The target is ORF26, a protein of fowl aviadenovirus A. Its sequence is: MLPPIGCDRLPEFDVVCPRDWIGFQSKCYYFSESESNWSEAEKFCRQQEAELAVPRSEEEKEFLLRQCGTGTNWLGVTRKSKDGADWVDASYDDYVPWYEIRGGGDCVYLNGDRVTSAYCDTQKLFVCSCQDSYSYWLENK

The site is a patch of strands and adjoining loops, where acidic and basic side chains lie among threonines and tyrosines. The binder is a nanobody, which starts as: QVQLQESGGGLVQPGGSLRLSCAASGSISGFYRVGWYRQPPGKQREWVATIFSDGSITYADSVKGRFAISRDNAKNTVYLQMNDLKPEDTAVYYCNADDEDGESWGQGTQVTVSS

Predicted complex (target, then binder):
């Protein structure tokens, strides 16, 4: 039997994010407790069926910076080419930041109240993100 | 902009000890973290140890129990005490720091462990 279609009956959701993940708007975020290089962080997030977080709005960027605190956390943004000013997101699509990314490195991280770049082989904390389960259900009903 | 300068490298026999220093041009109390990295000959740079602003410390497995990181805020310096040195510890050692202005690297200091 197919579930009902329409607004008069919506499913009940007790929990929309995995345990130890933090919800914000329609996404869930994991803030790591161990450091790694960028590639290992990317792999970890993909193994969780998530990706390194990519800020898509000022509100999301401010949320991430607040949660990061004085930590340094990898994001899913990398320099498109070694001498270029262009960036790509976690899916390797063009990413045009509305904010300044400081530094000359190829891998981007949250750094206090700023977004910075560093050599990708350095050790940093990291943030994964994925869609929450309610938003996923809405998109697929 | 904070600048970092390593010192204390040199030639030492296996089993010996060295203490590396990483001196900062400004206050280190504002650093979120300070780390030591090393680049062995012909190999990629690898992480060694980190000290965080809250004083917590982490080490790579290959150096646990032999190396100790510490800092002296009054001298604006971070140290790496290296004991029981082995030939595989031969590398250029770099310090790296993150603060609100971004990432800073030192120029490196050579450590050679050889009989």
């Amino acid at each position: 039997m197919l579930p009902p279609i329409g607004c008069d009956r919506l499913p009940e959701f007790d929990v929309v994010c995995p345990r130890d993940w933090i919800g914000f708007q329609s996404k869930c975020y994991y803030f790591s407790e161990s450091e790694s290089n960028w590639s290992e962080a990317e792999k970890f997030c993909r193994q969780q069926e998530a990706e390194l977080a990519v800020p898509r709005s000022e509100e999301e960027k401010e949320f991430l910076l607040r949660q990061c605190g004085t930590g340094t956390n990898w994001l899913g943004v990398t320099r498109k080419s070694k001498d270029g000013a262009d960036w790509v997101d976690a899916s390797y699509d063009d990413y045009v930041p509305w904010y300044e990314i400081r530094g000359g490195g190829d891998c981007v991280y949250l750094n206090g109240d700023r977004v910075t770049s560093a050599y990708c082989d350095t050790q940093k904390l990291f943030v994964c993100s994925c869609q929450d389960s309610y938003s996923y259900w809405l998109e697929n009903k | 902009q904070v600048q970092l300068q390593e010192s204390g490298g040199g030639l030492v026999q296996p089993g010996g000890s060295l203490r590396l220093s990483c001196a900062a041009s400004g206050s280190i109390s504002g650093f979120y973290r300070v780390g030591w990295y090393r680049q062995p000959p012909g190999k990629q740079r690898e992480w060694v140890a980190t000290i965080f602003s809250d004083g917590s410390i982490t080490y790579a497995d290959s150096v646990k129990g032999r190396f100790a990181i510490s800092r002296d805020n009054a001298k604006n310096t971070v140290y790496l005490q290296m004991n029981d040195l082995k030939p595989e510890d031969t590398a250029v050692y770099y310090c790296n720091a993150d603060d609100e202005d971004g990432e800073s690297w030192g120029q490196g200091t050579q450590v050679t462990v050889s009989s």

Numbering runs sequentially along each chain and follows no antibody scheme. Every structure and every change in binding described here comes from computation, with nothing observed in an experiment. Each round makes substitutions in the template, the best design so far.

Problem: Round 1 makes N96V in the binder's CDR3, where Asn96 has no lasting contact with the target. Does such a position matter?

Solution: The substitution is disfavored by the calculation, and the starting design remains the template. Val96 makes no lasting contact either, but binder Tyr32 loses its packing with target Gly112, and binder Asp98 with target Thr72. The effect is probably indirect.

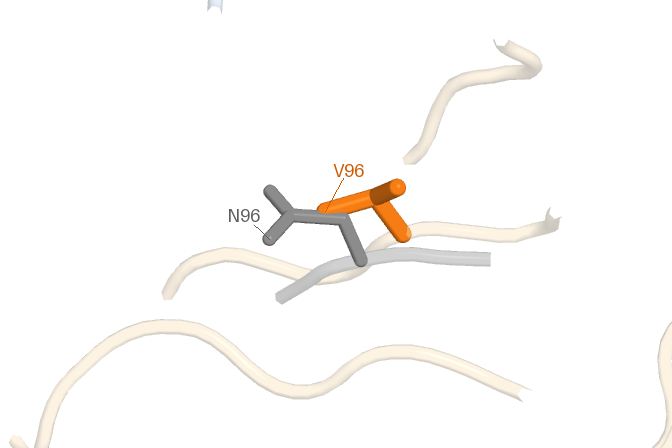
N96V, with no target residue near enough to draw; close-ups show the old side chain in gray, the new in orange and target residues in blue. The close-ups each come from a single predicted structure, whose polar contacts are dashed; the text counts only contacts that most of the models share.

Problem: In CDR1, binder Arg33 forms a salt bridge with target Glu35 but lies near the like charge of target Lys124. What does R33L do?

Solution: The calculation disfavors it. No reliable pose emerges, so there are no new contacts to read. Losing the salt bridge may cost more than relieving the repulsion gains.

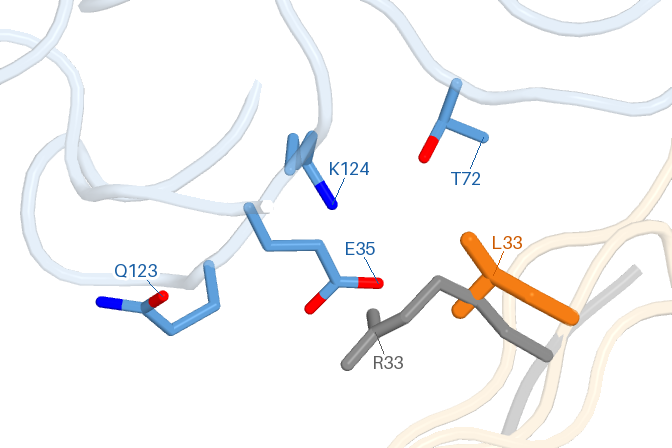
R33L beside target Glu35, Thr72, Gln123 and Lys124.

Problem: Round 3 tries R33K+E100Q, replacing that same arginine along with CDR3's Glu100, whose backbone hydrogen-bonds to target Arg114. How does the pair fare?

Solution: It is strongly favored and becomes the template. Lys33 keeps the salt bridge, rests against target Glu35 and hydrogen-bonds to the backbone of target Gln123, without the close approach to Lys124. Gln100's backbone bonds to target Asn111. Binder Tyr37 gains packing with target Gln123, while binder Asp98 loses a hydrogen bond to target Tyr109. The shorter lysine plausibly places its charge better, though the credit cannot be divided between the substitutions.

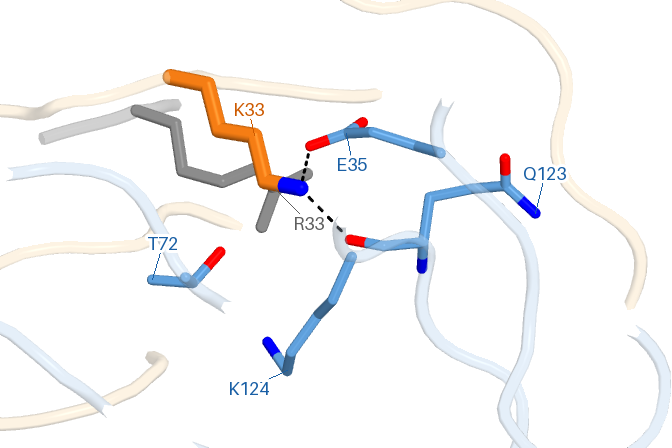
R33K with target Glu35, Thr72, Gln123 and Lys124.

Problem: K33N+D98L replaces the binder lysine that engages target Glu35 and Gln123, and CDR3's Asp98, which touches target Thr72 and pairs with Lys124. What follows when both become neutral?

Solution: The calculation strongly disfavors the variant and cannot place it with confidence. Removing complementary charges is a likely cause, but either substitution could dominate.

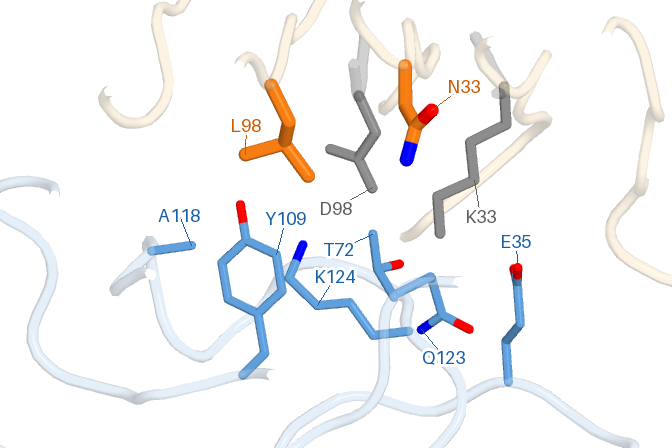
K33N+D98L among target residues including Glu35, Thr72, Gln123 and Lys124.

Problem: In CDR2, binder Phe52 lies against target Glu35. How does F52K, a positive charge beside that acid, compare?

Solution: It is disfavored. Lys52 does form a salt bridge with Glu35, but binder Lys33 loses its packing there and sits near target Lys124. The binder's lysines may compete for the same acid, so a new salt bridge need not be a net gain.

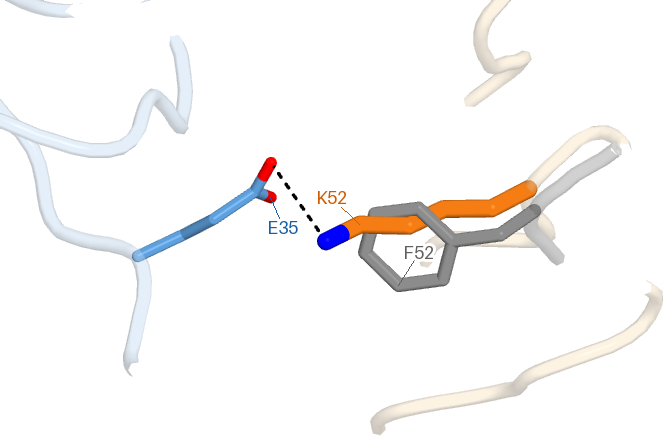
F52K next to target Glu35.

Problem: Round 6 makes K33E+D98L. Binder Lys33 pairs with target Glu35, and binder Asp98 with target Lys124. What comes of reversing one charge and removing the other?

Solution: This combination is strongly disfavored, with no dependable pose. Glu33 would be expected to repel target Glu35, although D98L again prevents a separate verdict.

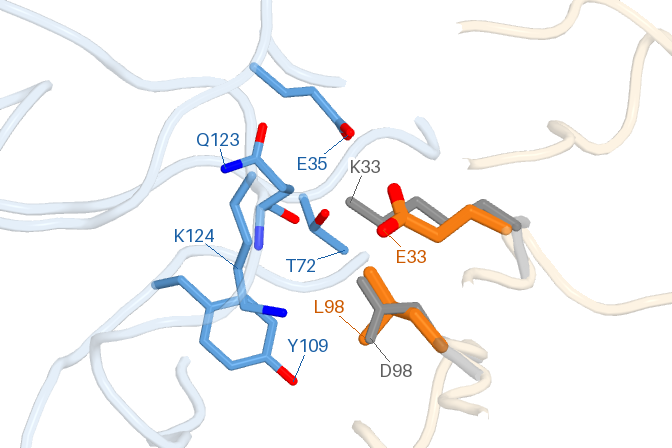
K33E+D98L laid onto the earlier design's pose, with target Glu35, Thr72, Tyr109, Gln123 and Lys124.

Problem: Y32N+D98Y removes a ring from CDR1 and adds one to CDR3. Binder Tyr32 touches target Gly71, while Asp98 meets target Thr72 and Lys124. Which way does the exchange go?

Solution: The calculation disfavors it. Asn32 hydrogen-bonds to the backbone of target Thr70. Tyr98 lies against target Tyr109 and Lys124 and hydrogen-bonds to Thr122 and Lys124. These contacts perhaps fail to repay the lost ring packing and salt bridge, and binder Tyr37 also loses packing with target Gln123.

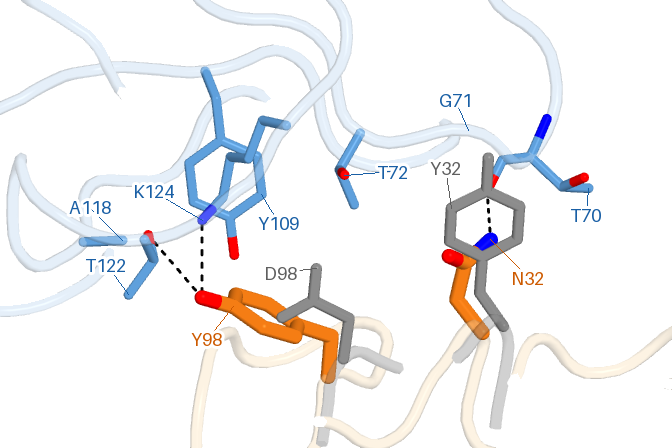
Y32N+D98Y with target residues including Thr70, Gly71, Tyr109, Thr122 and Lys124.

Problem: Round 8 applies N96V to the template carrying R33K+E100Q, where binder Asn96 just grazes target Thr122. What happens in this setting?

Solution: Here it is favored by the calculation and joins the template. Val96 has no persistent target contact, but binder Glu103 trades a hydrogen bond to the backbone of target Tyr119 for packing and a hydrogen bond with Thr122. Valine may adjust how CDR3 sits, helping or hurting according to the surrounding sequence, which would accommodate round 1 too.

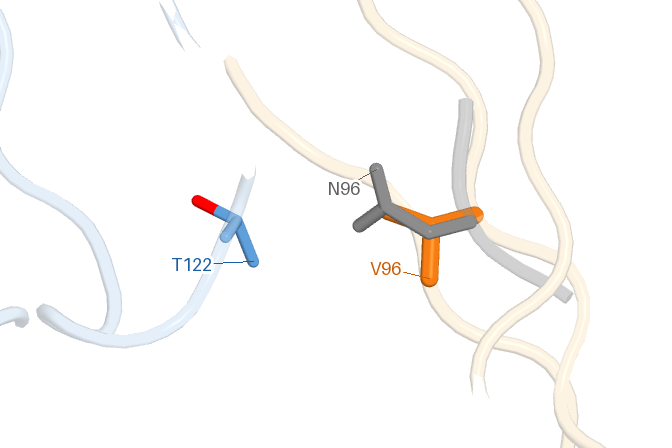
N96V near target Thr122.

Problem: Binder Tyr32 now lies across target Thr70, Gly71 and Thr72, and Phe52 against target Glu35. What does Y32T+F52W do by shrinking one and enlarging the other?

Solution: The pair is disfavored. Thr32 only brushes target Thr70, whereas Trp52 preserves the contact with Glu35. Lost packing at position 32 seems the likelier cause, though tryptophan is not tested alone.

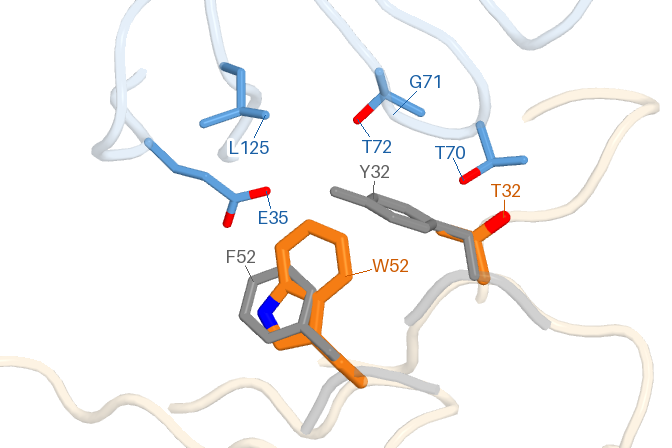
Y32T+F52W with target Glu35, Thr70, Gly71, Thr72 and Leu125.

Problem: Y32S+E103Q changes that tyrosine together with CDR3's Glu103, which touches target Ala118, packs and hydrogen-bonds with Thr122, and forms a salt bridge with Lys124. What is the result?

Solution: The calculation disfavors this variant. Ser32 scarcely reaches target Thr70. Gln103 holds on to target Thr122 but lacks the Ala118 contact and the salt bridge. Both losses may contribute.

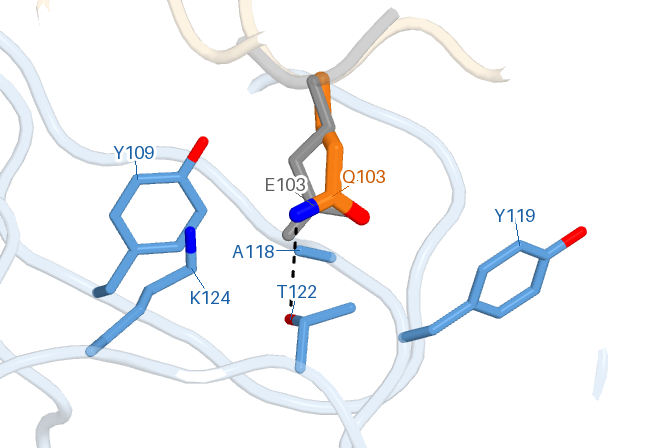
E103Q with target Tyr109, Ala118, Tyr119, Thr122 and Lys124.

Problem: In CDR3, binder Asp99 hydrogen-bonds through its backbone to target Asn111. How does D99T fare?

Solution: It is neither favored nor disfavored, so the template stands. Thr99 keeps the bond, and binder Asp98 gains packing and a hydrogen bond with target Thr72. A contact made by the main chain presumably leaves some freedom in the side chain.

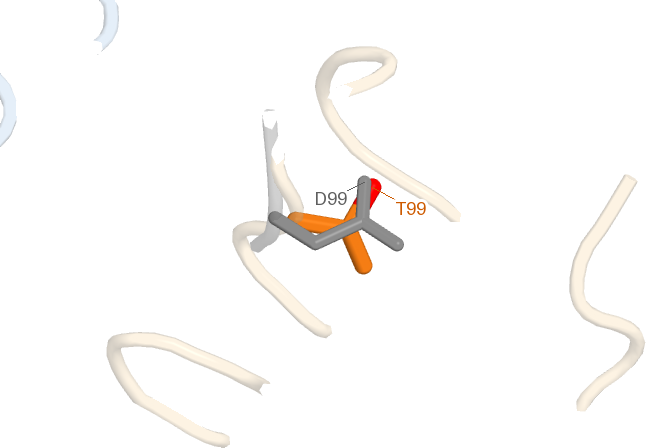
D99T, with no target residue close enough to show.

Problem: D98N+D99E neutralizes the binder aspartate paired with target Lys124 and lengthens its neighbor, whose backbone meets target Asn111. Does the balance move?

Solution: The calculation is essentially indifferent, and the template is kept. Asn98 hydrogen-bonds to target Tyr109 and Asn111, and Glu99 retains the backbone bond. Binder Gln100 gains contacts with target Arg114 and Thr116, while binder Asp101 loses its salt bridge to Arg114. Gains and losses appear to cancel.

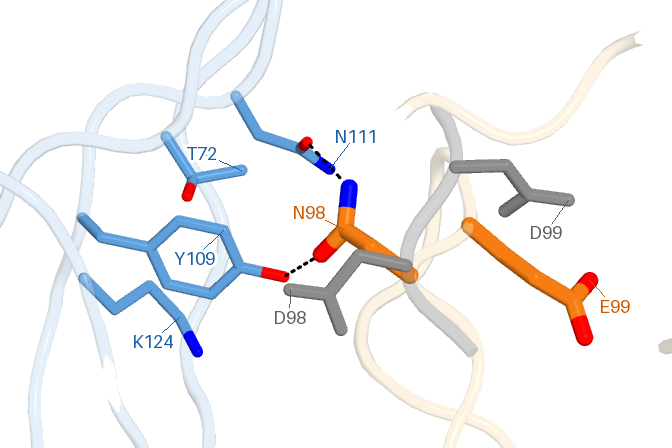
D98N+D99E with target Thr72, Tyr109, Asn111 and Lys124.

Problem: Binder Gln100 also reaches target Asn111 through its backbone. What does shortening it with Q100N do?

Solution: The prediction is about level, and Gln100 stays. Asn100 makes backbone hydrogen bonds to target Asn111 and Arg114, and the length of the amide side chain seems to matter little.

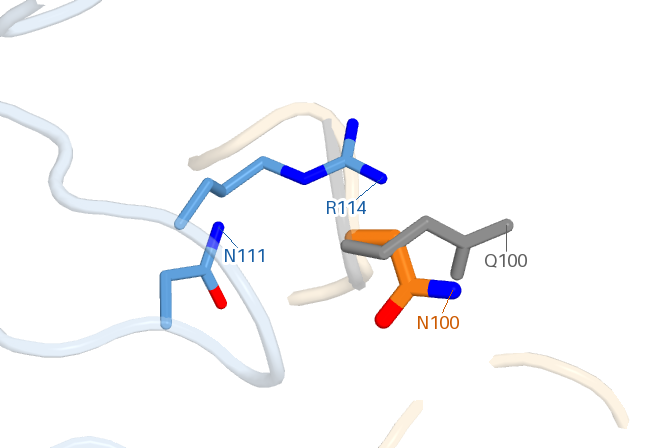
Q100N beside target Asn111 and Arg114.

Problem: Round 14 makes K33H+E103D. Binder Lys33 engages target Glu35 and Gln123, and Glu103 engages target Ala118, Thr122 and Lys124. How do these chemical relatives compare?

Solution: They are strongly disfavored by the calculation, and no trustworthy pose results. Histidine is mostly uncharged at neutral pH and aspartate has less reach than glutamate, so either salt bridge could suffer.

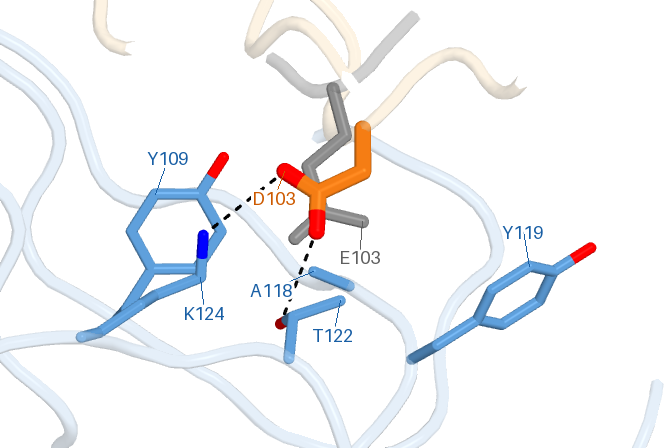
E103D with target Tyr109, Ala118, Tyr119, Thr122 and Lys124.

Problem: E103Y places an aromatic ring where the binder's glutamate meets target Ala118, Thr122 and Lys124. What does this substitution do alone?

Solution: The calculation strongly disfavors it and leaves the pose uncertain. Tyrosine cannot form the salt bridge and may be too bulky, but there are no contacts to distinguish these explanations.

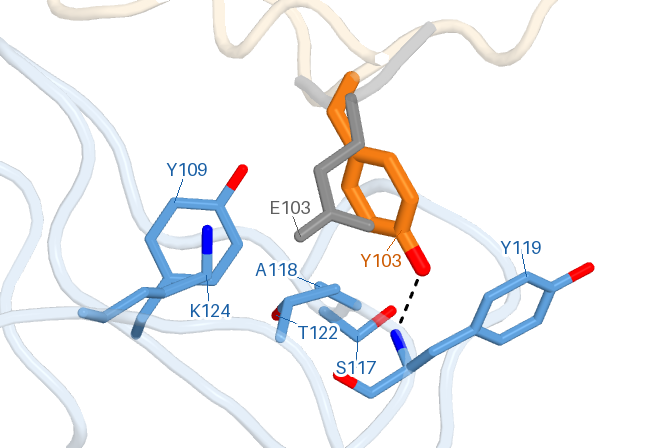
E103Y among target residues including Tyr109, Ala118, Thr122 and Lys124.

The best design carries R33K+N96V+E100Q, is strongly favored over the start and has a confidently predicted interface. Its sequence is: QVQLQESGGGLVQPGGSLRLSCAASGSISGFYKVGWYRQPPGKQREWVATIFSDGSITYADSVKGRFAISRDNAKNTVYLQMNDLKPEDTAVYYCVADDQDGESWGQGTQVTVSS

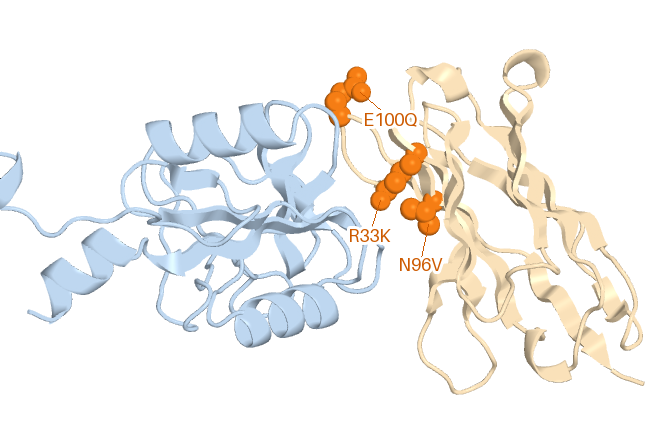
The final complex, with the target pale blue, the binder pale orange and the side chains that differ from the start as orange spheres.

The predictions favor a binder that matches this site's charges precisely: lysine at position 33 for target Glu35, and glutamate at 103 for target Lys124 and Thr122. They also favor rings, with Tyr32 across target Thr70 to Thr72 and Phe52 against Glu35. Valine at 96 helps only in the design carrying R33K+E100Q.

Binder Asp98 and Asp101 pair with target Lys124 and Arg114, although D98N+D99E does about as well with other contacts. Binder positions 99 and 100 work through their backbones and accept the polar alternatives tried. The framework, never varied, sets Tyr37, Trp47 and Trp105 against the target loop bearing Tyr119, Thr122 and Gln123, and Arg45 opposite target Asp121.

On the binder, the predictions argue against leucine at 33, lysine at 52 and tyrosine at 103. With less certainty, because the substitutions come in pairs, they also discourage other neutral or acidic residues at 33, small side chains at 32, leucine or tyrosine at 98, and glutamine or aspartate at 103.